# Shaping a minibinder for a Halocatena DUF7344 protein

A phenylalanine sits on a target helix, with two isoleucines about a turn away and charged residues nearby. This patch belongs to a DUF7344 domain-containing protein from Halocatena, and facing it is a 65-residue minibinder with two helices joined by a long loop.

Target sequence: MTGELTIHTESLRSLPDDTAVFESIINFRRRTMIRYMGQLPPDAAVETSELARVCAAVEQDLPLHKVNHQTYRHAYQAVRQRDIPHLADENVLKRHDRDTITRGKAFPVFIELLGAMDGQLD

Starting binder: SRLEFYKRLLEIAEEYIEEFSNGDSSPVEYDPDDYDSPEDPLEDTKGNAKYLANEFRKLVEKEEQ

Structure prediction before any mutation:
Amino acid sequence: MTGELTIHTESLRSLPDDTAVFESIINFRRRTMIRYMGQLPPDAAVETSELARVCAAVEQDLPLHKVNHQTYRHAYQAVRQRDIPHLADENVLKRHDRDTITRGKAFPVFIELLGAMDGQLD
Amino acid sequence: SRLEFYKRLLEIAEEYIEEFSNGDSSPVEYDPDDYDSPEDPLEDTKGNAKYLANEFRKLVEKEEQ
């Protein structure tokens, strides 16, 4: 019996290269978006506006209902025009109907990395 | 391996820090309506790269233990 030789199927899933990983988490909004999606059920779908509002609230250290219109608008434009396109291109997130976002195939790599960083409390 | 992954990320972060330190001699005005403009000043790419470099360095040290 050839035994239980486990062939990792990661070779069948394209892993992002290391520069793409770095670029996907370099800015605070992208890290916030990944962390927020990680707090939801794995199959959750969220709207772009929800991600933008969360990012604006975290950046200003405010409750969601206190985020002012201009801060939200800035976050929304950045999230929609730069962050979601980048994260979708790297399969961190998946875009549906332009406004609906779910986890992408590469999401576990990113949430695991951010979790390792967050666990460095010594 | 995980150690090699973190070392590679650290190297990339250090390249970003150096790139923004050496090549940022001409200010470019941020334009939220221009997709190709520099990042919003509140995003602070150099500061984020320094933060990530520090985090990746800690991860490397932990993995080497």

Every structure here is a computed model, and every binding outcome is a prediction drawn from such models. Each variant mutates the working design, the best binder so far, and is compared with it.

## 1. p.Asn48Glu

Asn48, on the binder's second helix, rests on target Ile26 and hydrogen-bonds to Arg31. Should p.Asn48Glu be a priority when choosing binders to make?

Not particularly: predicted binding is about unchanged. Glutamate forms a salt bridge with target Arg31, touches Asn27 and hydrogen-bonds to the Phe28 backbone, but leaves Ile26. The gains and the loss may cancel.

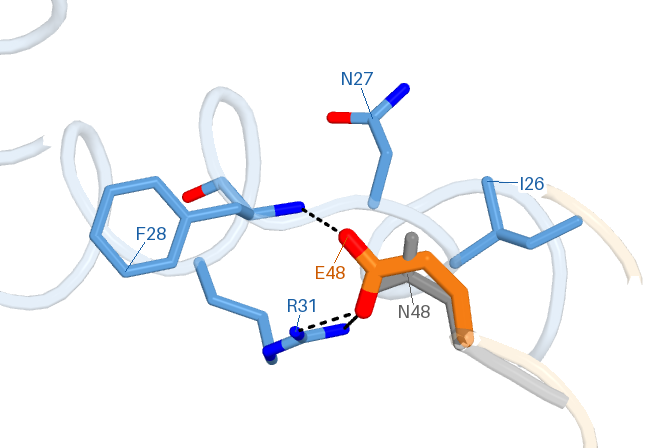
Binder mutation p.Asn48Glu near target Ile26, Asn27, Phe28 and Arg31, with the old side chain gray, the new one orange and the target blue. The close-ups each come from a single predicted structure, whose polar contacts are dashed; the text counts only contacts that most of the models share.

## 2. p.Lys62His

Binder Lys62, late in the second helix, has no lasting target contact. How does p.Lys62His compare in affinity?

It closely matches the working design in the prediction. Histidine grazes target Leu121, the binder shifts, and binder Glu43 loses its salt bridge to target Arg82, all with little net effect.

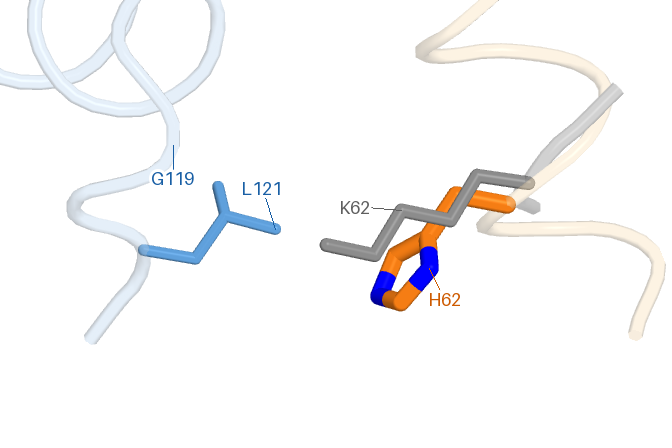
Binder p.Lys62His beside target Gly119 and Leu121.

## 3. p.Ile12Tyr/p.Ala49Tyr

Ile12, on the binder's first helix, lies against target Asp18, Thr19 and Phe22, while binder Ala49, on the second, just brushes Phe22. What happens to binding with p.Ile12Tyr/p.Ala49Tyr?

It is predicted to drop sharply, and no reliable bound arrangement emerges. Two bulky rings may overcrowd the space around Phe22, though we cannot assign the blame to either alone.

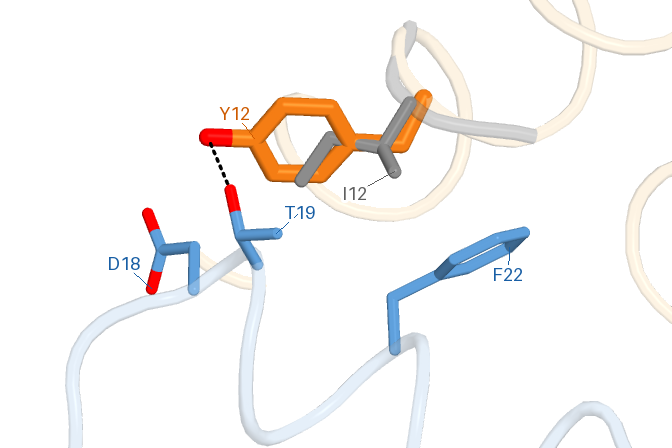
Binder p.Ile12Tyr with target Asp18, Thr19 and Phe22.

## 4. p.Tyr35Leu

Tyr35, in the binder's loop, leans on target Gln81 and Arg82. Is p.Tyr35Leu deleterious?

No, it is predicted to be neutral. Leucine keeps no regular contact with the target, suggesting that this loop contact contributes little.

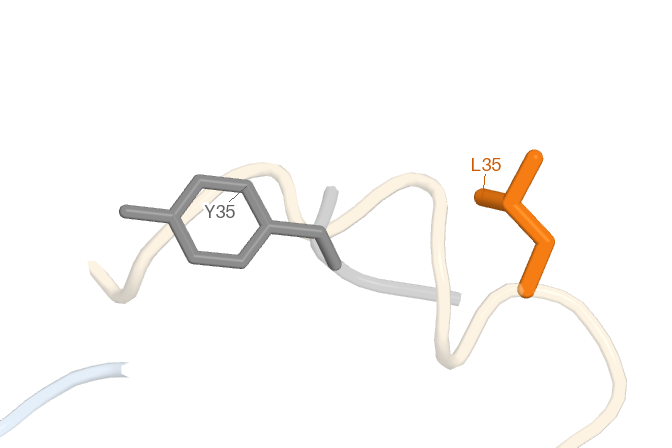
Binder p.Tyr35Leu, with the old binder laid onto the new pose and no target residue close enough to draw.

## 5. p.Tyr16Phe

Tyr16, on the binder's first helix, covers target Phe22 and Ile26 and hydrogen-bonds to Glu23. Would p.Tyr16Phe be an upgrade?

Yes, a predicted upgrade, and it becomes the working design. The ring keeps both hydrophobic partners without the hydrogen bond. Perhaps the hydroxyl cost more to strip of water than its bond repaid. Binder Leu9 and Phe56 also lose touch with target Phe22, and the Glu43 bridge to target Arg82 goes, so the contacts alone do not explain the gain.

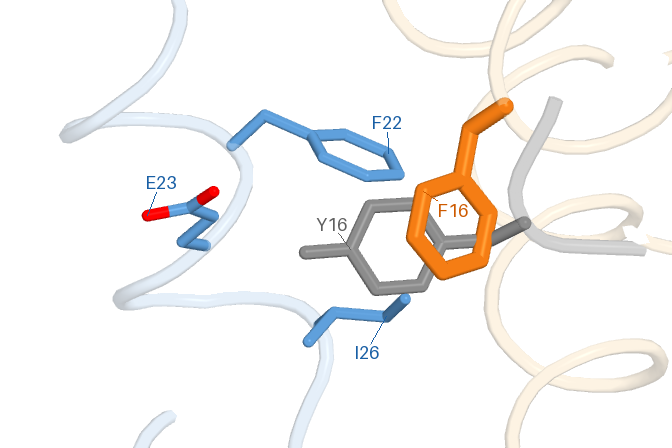
Binder p.Tyr16Phe with target Phe22, Glu23 and Ile26.

## 6. p.Lys62Leu

Binder Lys62 now grazes target Leu121. How does p.Lys62Leu alter the interaction?

Its predicted strength is essentially unaltered. The binder shifts, and leucine only skims target Gln120. This position seems too peripheral to reward a hydrophobic side chain.

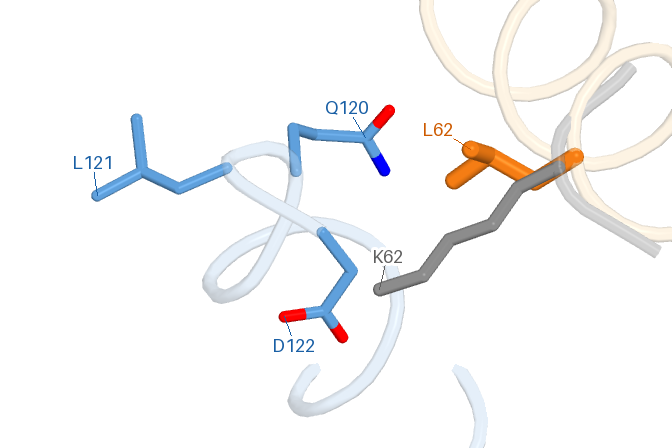
Binder p.Lys62Leu near target Gln120, Leu121 and Asp122.

## 7. p.Leu52Asp

Leu52, midway along the binder's second helix, nestles among target Phe22, Ile25, Ile26 and Met117. Does p.Leu52Asp deserve priority?

No: predicted binding falls steeply, with no trustworthy placement of the binder. Aspartate probably fails to fill this hydrophobic hollow, and burying its charge would be costly.

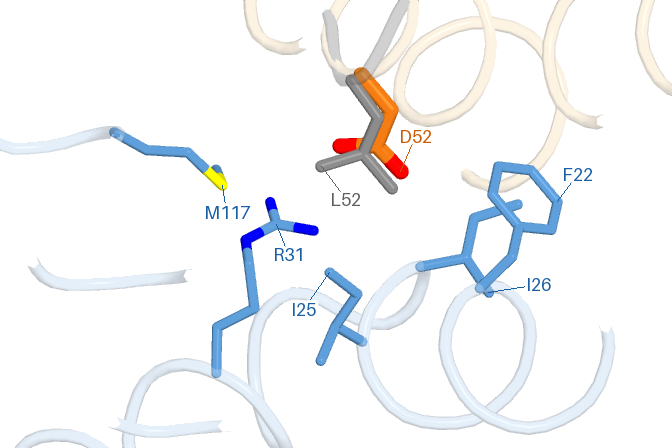
Binder p.Leu52Asp laid onto the earlier design's pose, among target Phe22, Ile25, Ile26, Arg31 and Met117.

## 8. p.Leu52Gly/p.Lys62Pro

Binder Leu52 sits in that same hollow, and Lys62 hardly reaches target Leu121. How does p.Leu52Gly/p.Lys62Pro measure up?

Its predicted affinity falls far short, and the model cannot settle on a complex. Glycine would leave the hollow empty, and both glycine and proline tend to destabilize helices. The aspartate result makes losing leucine a plausible cause, but proline may contribute.

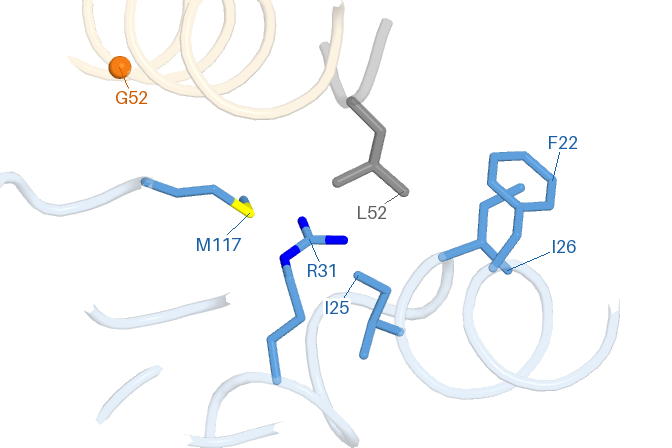
Binder p.Leu52Gly laid onto the earlier design's pose, with target Phe22, Ile25, Ile26, Arg31 and Met117.

## 9. p.Ala13Asn

Ala13, on the binder's first helix, touches target Phe22. What does p.Ala13Asn do to binding?

Predicted binding stays put. Asparagine keeps the contact, and binder Leu52 picks up target Arg31. There is apparently room here for a modest polar group.

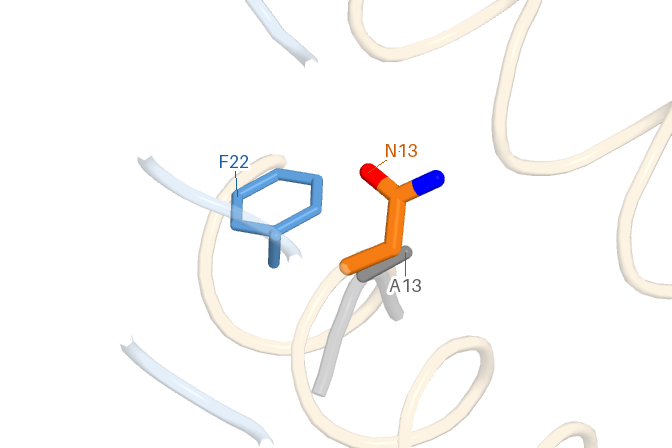
Binder p.Ala13Asn beside target Phe22.

## 10. p.Phe20Leu/p.Glu55Lys

Phe20, on the binder's first helix, has no persistent target partner, and Glu55, on the second, lies against target Met117. Is p.Phe20Leu/p.Glu55Lys harmful?

No, it is predicted to be advantageous, and both mutations enter the working design. Leu20 stays off the target. Lys55 keeps the Met117 contact and adds a hydrogen bond to its backbone. Binder Lys58 and Leu59 settle against target Gln120, while binder Tyr51 leaves Met117.

Lysine can donate a hydrogen bond to a backbone carbonyl, as glutamate ordinarily cannot, and its charge may suit a stretch bearing target Asp118 and Asp122. Still, neither mutation is tested alone, so the credit belongs to the pair.

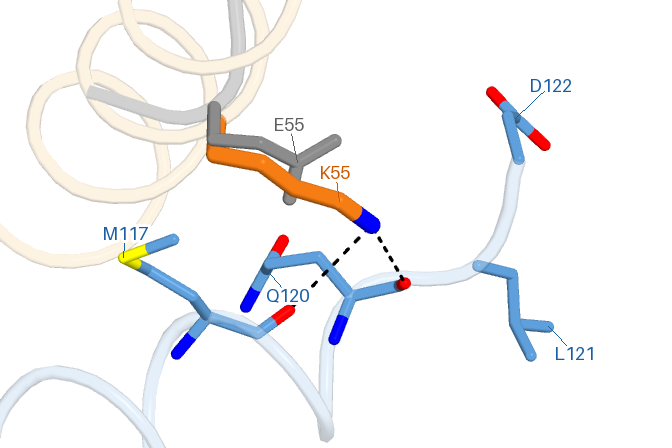
Binder p.Glu55Lys with target Met117, Gln120, Leu121 and Asp122.

## 11. p.Phe5Trp

Phe5, early in the binder's first helix, contacts target Asp18, Val21 and Leu113. Would swapping in p.Phe5Trp be a step up?

The prediction makes it more of a wash. Tryptophan hydrogen-bonds to Asp18 and lies on target Val109 and Leu113, but leaves Val21, and binder Ile12 loses target Thr19. The larger ring seems merely to trade contacts.

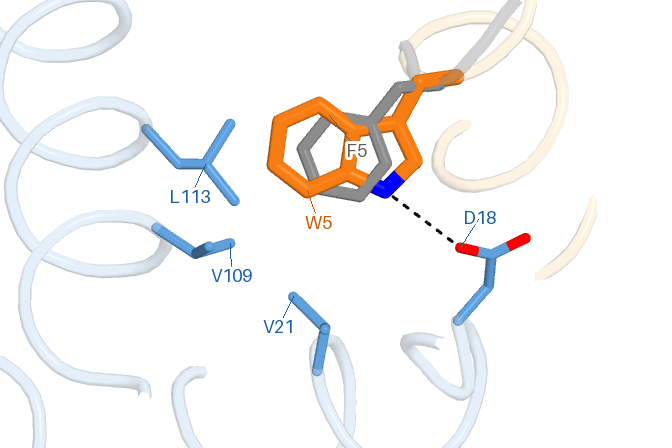
Binder p.Phe5Trp among target Asp18, Val21, Val109 and Leu113.

## 12. p.Phe5His/p.Lys46Arg

Binder Phe5 has those same partners, while Lys46, on the second helix, has no consistent one. How does p.Phe5His/p.Lys46Arg change the interaction?

The modelled interaction is about as strong as before. His5 exchanges hydrophobic packing for a hydrogen bond to target Asp18, and Arg46 stays clear of the target. Position 5 appears to accept quite different rings.

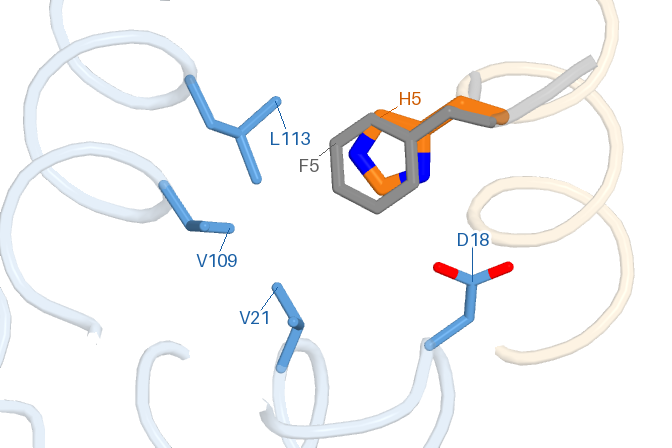
Binder p.Phe5His with target Asp18, Val21, Val109 and Leu113.

## 13. p.Tyr30Val

Tyr30, in the binder's loop, makes glancing contact with target Arg82. Is there reason to prioritize p.Tyr30Val?

None in particular, as predicted binding holds level. Valine finds no stable partner and the binder shifts, again suggesting that the loop carries little load.

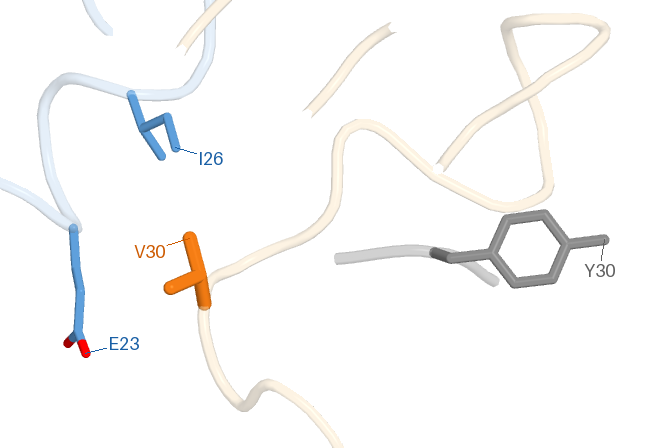
Binder p.Tyr30Val, with the old binder laid onto the new pose, alongside target Glu23 and Ile26.

## 14. p.Ile12Gln

Binder Ile12 fits against target Asp18, Thr19 and Phe22. Where does p.Ile12Gln stand relative to the working design?

It falls short in predicted affinity. Yet glutamine hydrogen-bonds to Asp18 and Thr19 and still touches Phe22. Binder Asp34 and Asn54 gain hydrogen bonds to target Arg82 and Asp122, respectively, and binder Leu9 regains Phe22, although binder Phe5 loses target Leu113. A compact hydrophobic group probably suits this spot better, since new hydrogen bonds must repay those broken with water.

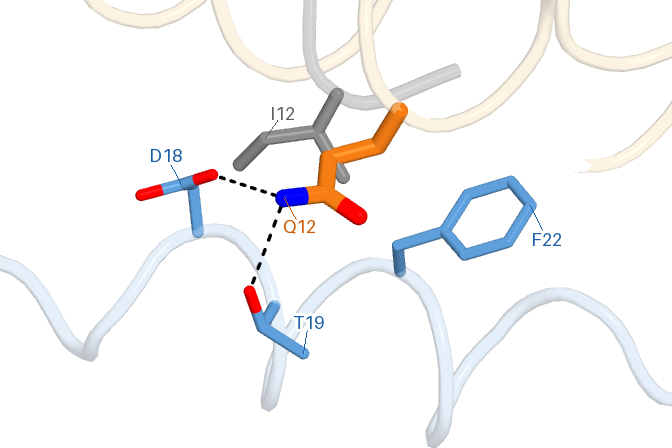
Binder p.Ile12Gln against target Asp18, Thr19 and Phe22.

## 15. p.Asn48Gln/p.Leu52Ile

Binder Asn48 meets target Ile26 and Arg31, and binder Leu52 meets Phe22, Ile25, Ile26 and Met117. What becomes of binding with p.Asn48Gln/p.Leu52Ile?

It is expected to go down. Gln48 only hydrogen-bonds to the target's Phe28 backbone, and Ile52 touches just Phe22 and Arg31. Binder Phe5 loses its hydrophobic partners and Lys55 its backbone bond, despite a new salt bridge from binder Asp34 to target Arg29. Isoleucine branches closer to the backbone and may fill the hollow poorly, although the pairing leaves the cause uncertain.

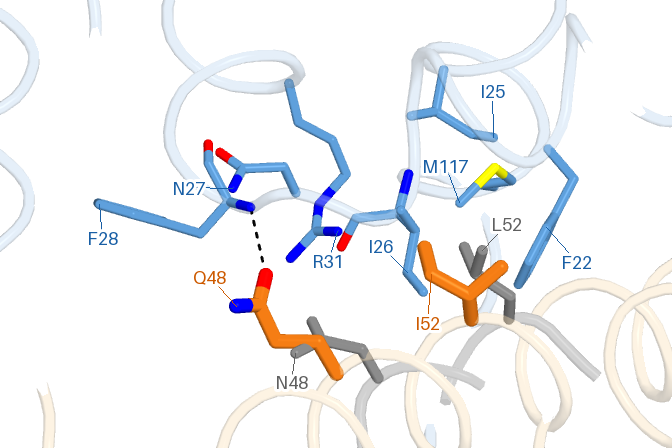
Binder p.Asn48Gln/p.Leu52Ile with target Phe22, Ile25, Ile26, Asn27, Phe28, Arg31 and Met117.

## 16. p.Leu59Thr

Leu59, on the binder's second helix, sits against target Ala116, Met117 and Gln120. Is p.Leu59Thr detrimental?

Yes, severely so in the prediction. Threonine scarcely reaches Gln120, and binder Phe5 loses target Leu113. New contacts from binder Asp34, Phe56 and Lys58 do not compensate. Threonine is probably too short and polar to cover this surface, and it favors helices less than leucine does.

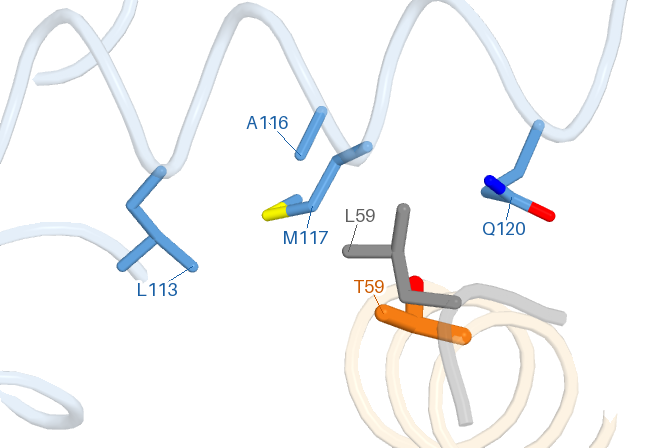
Binder p.Leu59Thr near target Leu113, Ala116, Met117 and Gln120.

## 17. p.Phe16Ile

Binder Phe16 spans target Phe22 and Ile26. Suppose we swap in p.Phe16Ile: is that an upgrade?

No, a predicted downgrade. Isoleucine only brushes Phe22 and misses Ile26, even as binder Leu9 and Phe56 regain Phe22 and Phe56 adds target Met117. Hydrophobicity alone seems insufficient here without the reach of a ring.

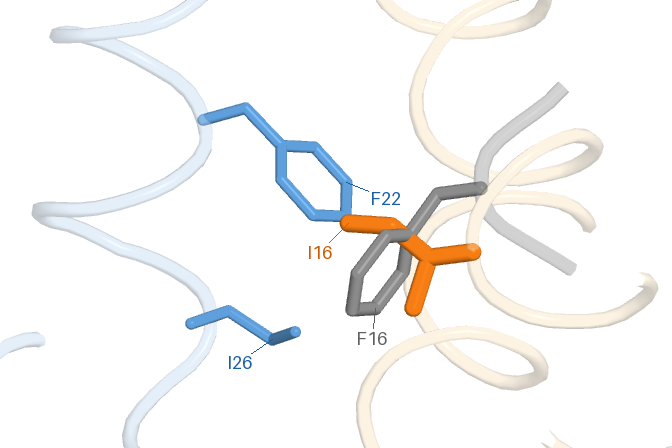
Binder p.Phe16Ile with target Phe22 and Ile26.

## What this target wants

The best design is variant 10, carrying p.Tyr16Phe/p.Phe20Leu/p.Glu55Lys. Its predicted binding is far better than the starting binder's, and its interface is modelled with confidence.

Final binder: SRLEFYKRLLEIAEEFIEELSNGDSSPVEYDPDDYDSPEDPLEDTKGNAKYLANKFRKLVEKEEQ

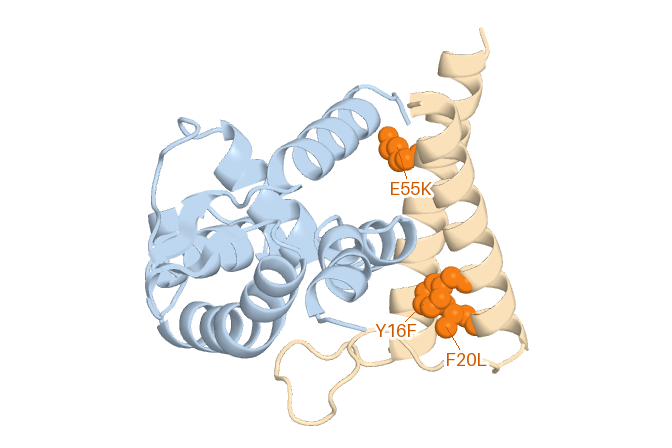
The whole final complex, with the target pale blue, the binder pale orange and side chains that differ from the start as orange spheres.

The predictions favor well-fitted hydrophobic side chains around target Phe22 and Met117. On the binder, that means isoleucine at 12, phenylalanine at 16, and leucines at 52 and 59. Binder Tyr6, Leu9 and Phe56 also line the interface, touching target Leu113, but are never varied.

At the rim, the models favor Lys55, bonded to the target's Met117 backbone, together with Leu20. Binder Arg8 and Lys58, also untested, form salt bridges with target Asp18 and Asp122. Binder positions 5, 13, 48 and 62 and the loop tyrosines each tolerate some substitutions without a predicted gain.

The predictions argue against putting a charge at 52, making 12 or 59 polar, replacing the ring at 16 with isoleucine, or placing bulky rings at 12 and 49 together. In these models, extra hydrogen bonds and salt bridges do not make up for a poorer hydrophobic fit.